The target is the MGS-like domain of the carbamoyl phosphate synthase large chain from Leptospira interrogans serogroup Icterohaemorrhagiae serovar Lai.

Target sequence: DELPSQGTVFVSINDKTKAELLSYIKDLSELGFNLIATSGTHKFLSDNGILSSKINKVYDGIFPTALDYIRENKIHLIINTPLSRVTRDDSFTIRQAAIRFKVPCLTTSNAAKALIKGMVEMKNKGFTIHSLQEIHAMPKIL

Starting minibinder sequence: GVDDFDEEDFFFENLDDDEREVVLAFIRLLKRFIKRNGGSEEDIRKNAYIIARILAQEFGFSNEEETRFFKAIFRAVFQ

Every structure and binding effect described here is a computational prediction, not a measurement.

## Variant F70I

The starting design is the first incumbent, the best design so far. Its F70, in helix 3, has no steady contact with the target. Which way does F70I move binding?

Prediction: downward. The variant cannot be placed reliably on the target. Contacts do not explain this, though the ring may support the binder's own fold.

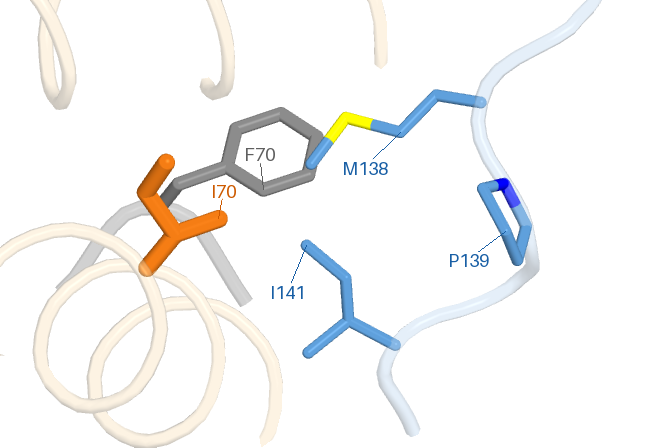
F70I near target M138, P139 and I141, with the old side chain gray, the new one orange and target residues blue. Only one of the repeated predictions is pictured each time, with dashes for its possible hydrogen bonds; the text counts only contacts that most of the models share.

## Variant D43S

Binder D43, in helix 2, makes no lasting target contact. With D43S, is binding tighter, looser or the same?

Prediction: about the same. Serine does not engage the target either, so the charge here seems dispensable. The incumbent stays.

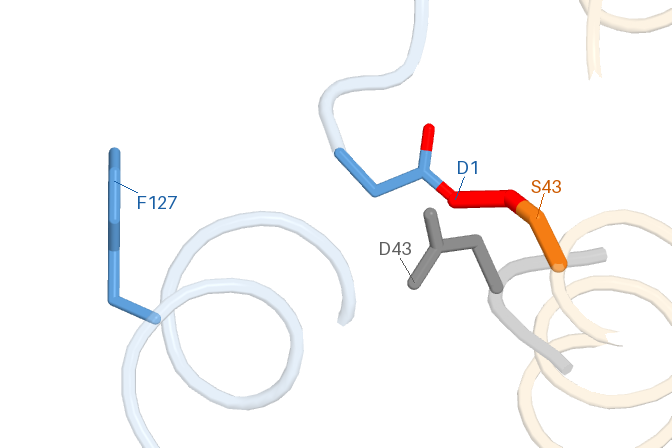
D43S with target D1 and F127.

## Variant E58D

Binder E58, in helix 2, rests against target A114 and forms a salt bridge with K117. Is binding preserved, improved or reduced after E58D?

Prediction: roughly preserved. The shorter acid keeps the bridge but leaves A114, and binder K71 loses target I141. Neither loss appears costly, and the incumbent stays.

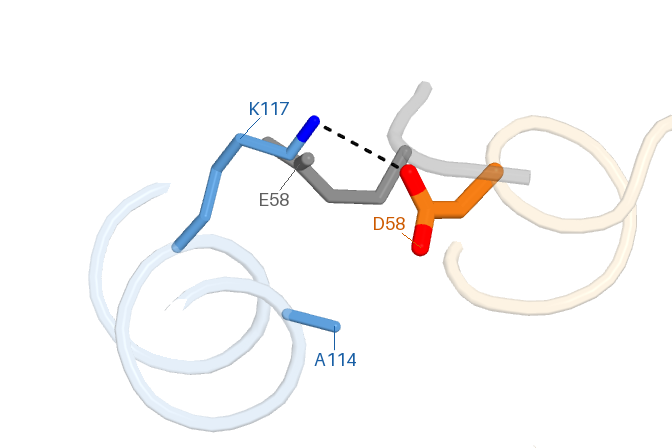
E58D with target A114 and K117.

## Variant E58Y

E58Y replaces the same glutamate, the partner of target A114 and K117, with an uncharged aromatic residue. In which direction does binding go?

Prediction: no clear change, so E58 remains. Tyrosine lies against K117 in a shifted pose. Binder V22 gains target L115, binder R32 hydrogen-bonds to H76, and binder K71 loses I141. The salt bridge seems replaceable, although the new contacts may compensate for it.

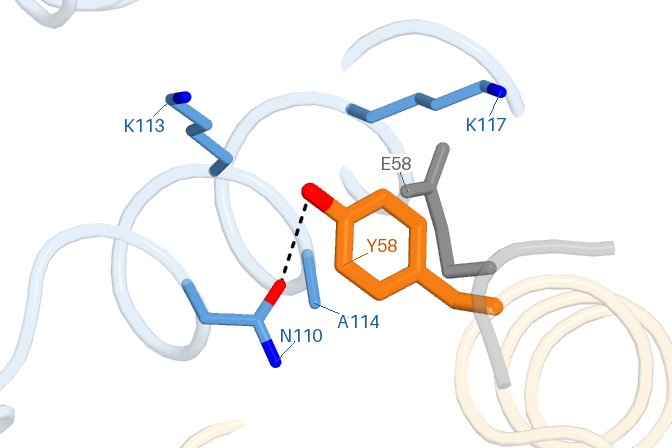
E58Y with target N110, K113, A114 and K117.

## Variant K46H

Binder K46, in helix 2, touches target G126, F127 and I135. Does K46H make binding tighter, looser or no different?

Prediction: little different, and the incumbent stands. Histidine keeps G126 and F127 and trades I135 for a hydrogen bond to the K125 backbone, while binder K71 loses I141. The gains and losses may simply cancel.

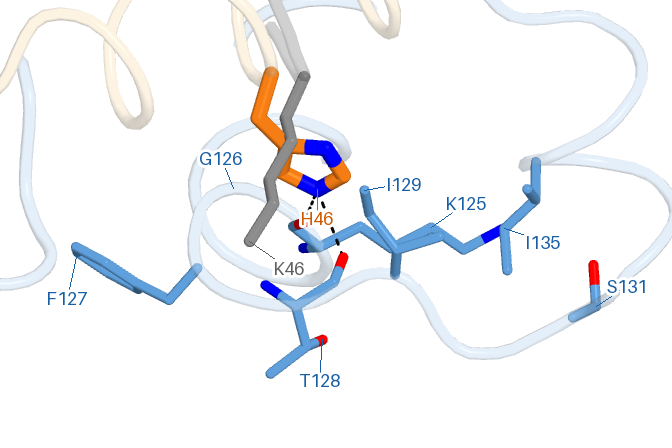
K46H beside target K125, G126, F127 and I135.

## Variant F26N

Binder F26, in helix 1, covers target L115, G118 and M122. Does F26N preserve, improve or reduce binding?

Prediction: greatly reduced, with no dependable bound arrangement. Glycine's lack of a side chain probably leaves a hollow between leucine and methionine that suits a ring far better than a small polar amide.

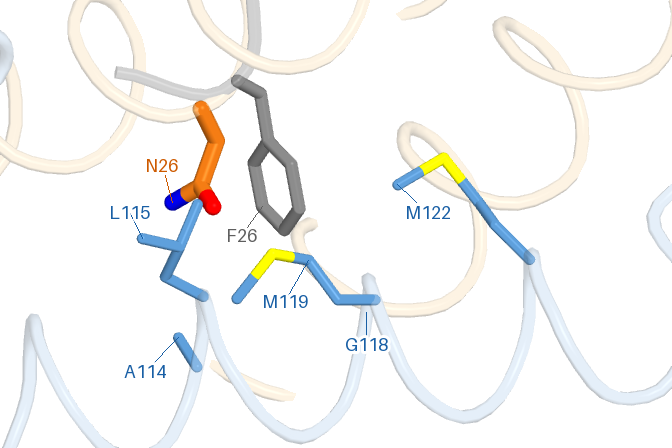
F26N laid onto the incumbent's pose, with target L115, G118, M119 and M122.

## Variant V22A

Binder V22, in helix 1, sits against target A111 and A114. Which way does V22A send binding?

Prediction: downward, and the pose becomes uncertain. Alanine is probably too short to fill the space beside these small target residues.

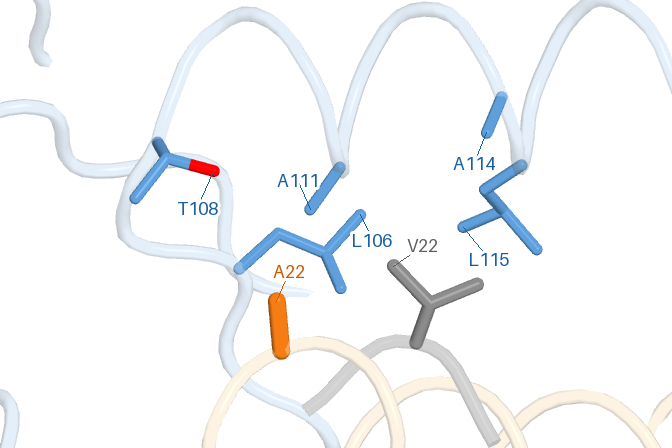
V22A with target L106, A111, A114 and L115.

## Variant R45W

Binder R45, in helix 2, leans on target M138. What is the verdict on R45W: tighter, looser or the same?

Prediction: looser. No trustworthy pose emerges, so the cause is unclear. Tryptophan can pair well with methionine, but its rigid rings may not fit where a flexible arginine does.

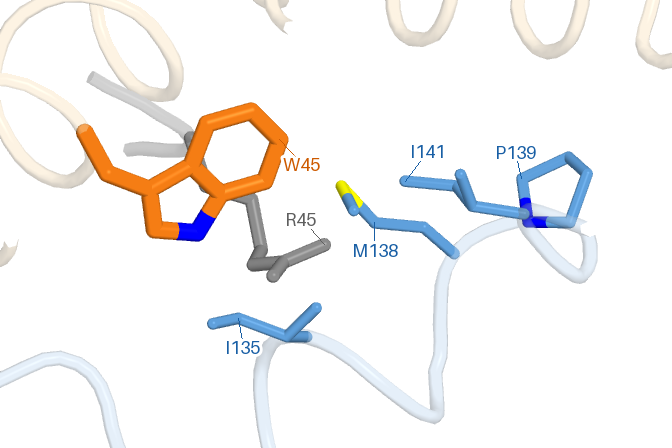
R45W with target I135, M138, P139 and I141.

## Variant R32Q

Binder R32, in helix 1, contacts target H76. Following R32Q, is binding preserved, improved or reduced?

Prediction: essentially preserved, leaving the incumbent in place. Glutamine only grazes H76, K102 and P104. Binder E21, V22 and I54 pick up target A111, L115 and M122, respectively. Arginine's charge appears unnecessary in this pose.

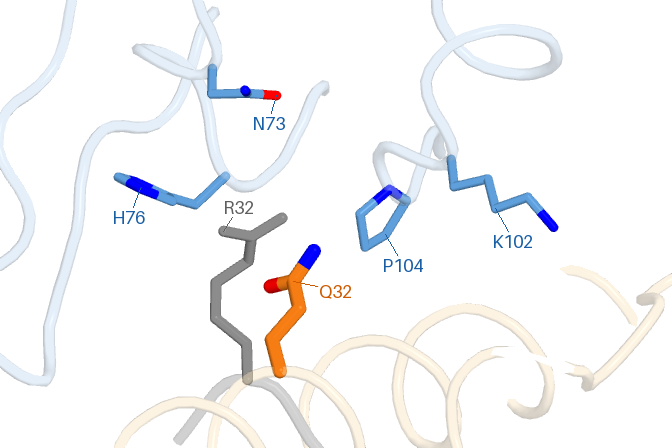
R32Q with target N73, H76, K102 and P104.

## Variant F59Q

Binder F59, in helix 2, lies against target A114. Does F59Q move binding up, down or neither?

Prediction: down, with no convincing placement on the target. A polar amide is likely a poor cover for alanine's methyl group, and the ring may also brace the binder's helices.

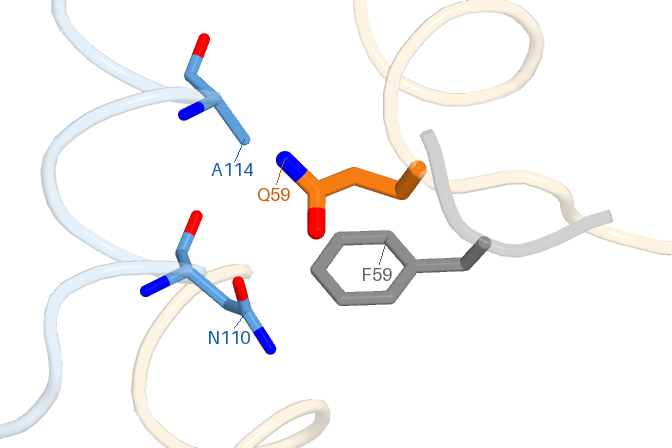
F59Q laid onto the incumbent's pose, with target N110 and A114.

## Variant V22W

V22W puts the largest side chain where binder V22 meets target A111 and A114. Is binding tighter, looser or unchanged?

Prediction: much looser, and the binder finds no reliable position. Tryptophan probably holds the helices apart. Together with V22A, this suggests a space that fits a medium-sized side chain.

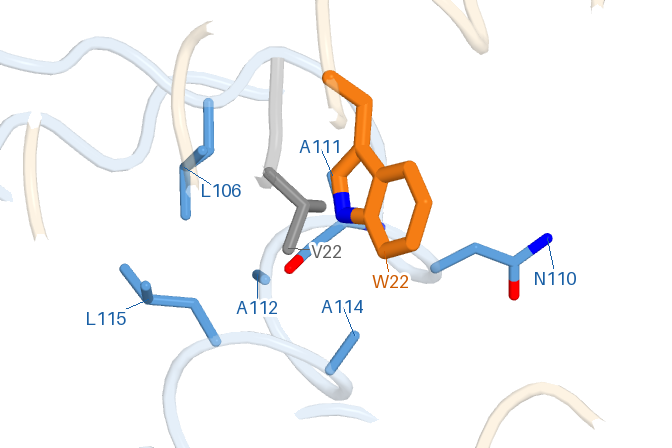
V22W laid onto the incumbent's pose, with target L106, A111, A114 and L115.

## Variant A25D

Binder A25, in helix 1, nestles against target L115. Does binding come out preserved, improved or reduced with A25D?

Prediction: sharply reduced, without a well-defined complex. Pressing a carboxylate against leucine would strip away its water and offer no polar partner in return, which may explain the loss.

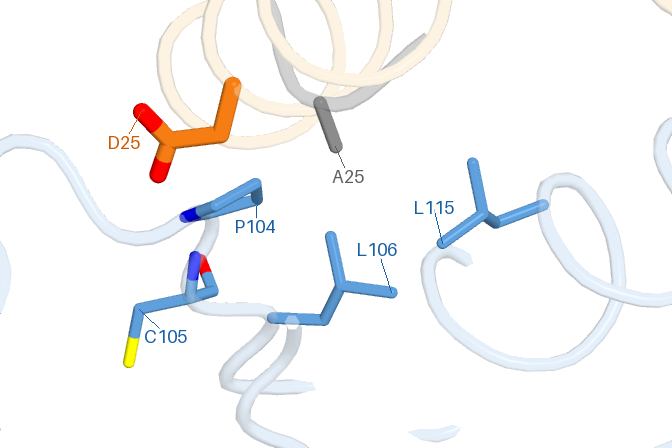
A25D laid onto the incumbent's pose, with target P104, C105, L106 and L115.

## Variant I54V

Binder I54, in helix 2, meets target G118 and E121. What direction does binding take with I54V?

Prediction: strongly upward, and this variant becomes the incumbent. Valine keeps G118 and E121 and adds K117. Binder V22 gains target L115, and binder I50 gains E121 and K125. Removing a methylene's worth of bulk opposite the glycine plausibly lets the helices seat more closely.

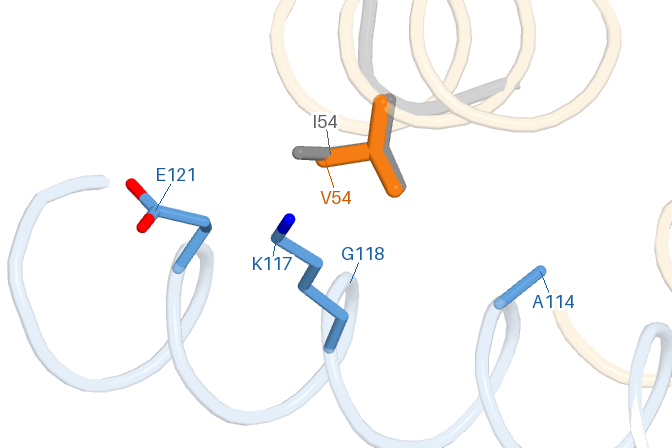
I54V with target A114, K117, G118 and E121, the old binder laid onto the new pose.

## Variant I50F

In the incumbent, which now carries V54, binder I50 in helix 2 touches target E121, M122 and K125. Is I50F tighter, looser or the same?

Prediction: much looser. Phenylalanine keeps M122 and K125 but loses E121, and the pose moves. Binder D18, F26 and K46 gain contacts, while binder L29 leaves target L115. The ring may disturb the seating of the helices more than the added contacts can repay.

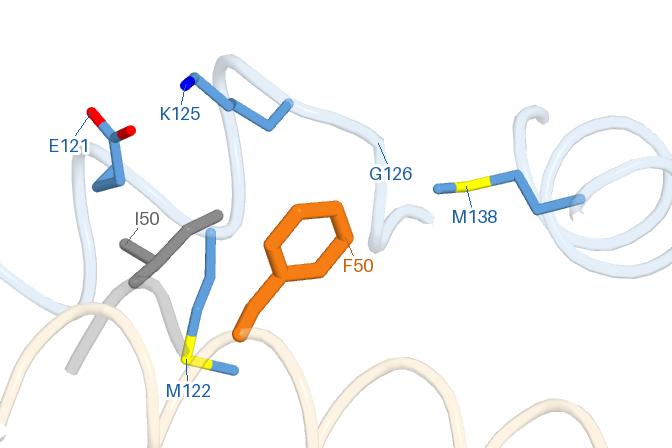
I50F with target E121, M122, K125 and G126.

## Variant L29M

Binder L29, in helix 1, touches target L115 in the incumbent. Is binding preserved, improved or reduced by L29M?

Prediction: improved, so M29 joins V54 in a new incumbent. The pose shifts, and methionine reaches target M122, F127 and I141. Binder D18 takes over hydrogen bonding to target T107 from binder E21, and trades its packing against T108 for L106. The longer, unbranched side chain probably adapts better to this hydrophobic cluster.

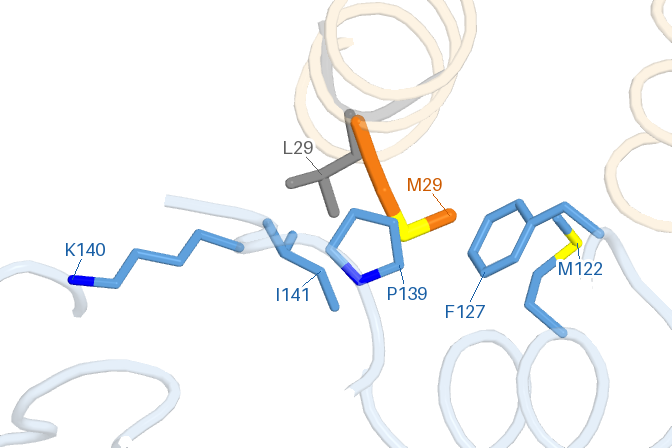
L29M with target M122, F127, P139, K140 and I141, the old binder laid onto the new pose.

## Variant G39F

Binder G39 lies in a loop and has no persistent target contact. Which way does binding go with G39F?

Prediction: steeply downward. The ring only brushes target F127, and the pose changes. Binder D18 loses L106 and its hydrogen bonds to the T107 and T108 backbone, though it now rests against T108 and binder F33 reaches target P4. The loop may need a backbone shape that glycine adopts most easily.

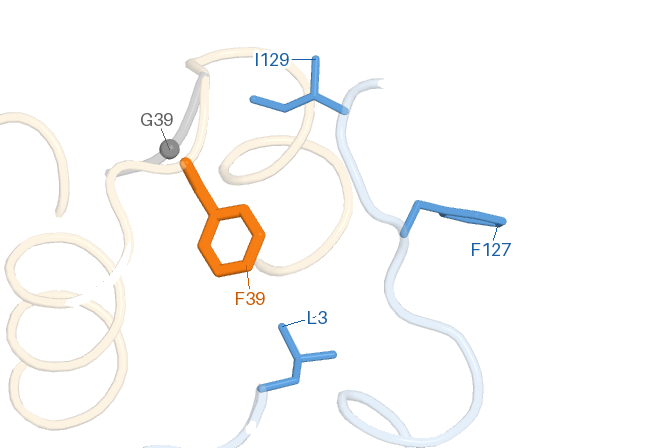
G39F with target L3, F127 and I129, the old binder laid onto the new pose.

## What the target wants

The best design carries I54V and L29M. It is predicted to bind far better than the start, with a confidently modelled interface.

Final sequence: GVDDFDEEDFFFENLDDDEREVVLAFIRMLKRFIKRNGGSEEDIRKNAYIIARVLAQEFGFSNEEETRFFKAIFRAVFQ

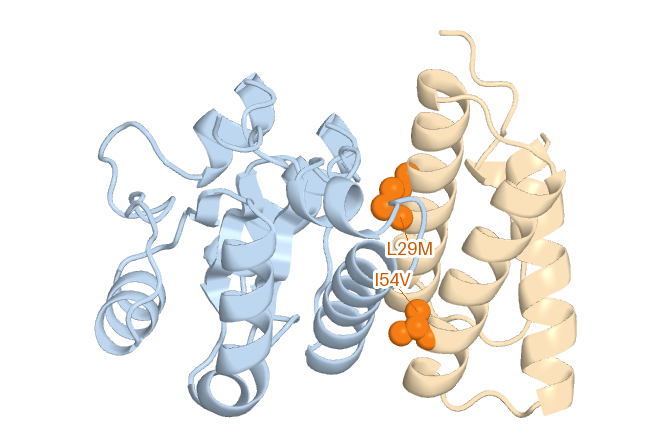
The final complex, with the target pale blue, the binder pale orange and side chains that differ from the start as orange spheres.

The predictions favor closely fitted hydrophobic side chains along the target helix from A111 to K125. On the binder, that means a medium-sized valine at 22 against A111, A114 and L115, an aromatic ring at 26 over G118, and phenylalanine at 59 beside A114. Compact branched residues suit 50 and 54, with valine preferred to isoleucine opposite G118. A flexible methionine at 29 extends the interface to target F127 and I141.

Polar contacts border this core. In the final model, binder D18 hydrogen-bonds to target T107 and T108, binder N47 to the F127 backbone, and binder R32 to the backbone of K140, I141 and L142. No variant directly tests these bonds. Binder E58 pairs with target K117, but positions 32, 43, 46 and 58 all tolerate substitution in the starting design.

The predictions argue against a charge at binder position 25, polar amides at 26 or 59, shrinking V22, and bulky rings at 22, 45 or 50. They also favor keeping G39 and F70, which show that a residue can matter without steadily touching the target.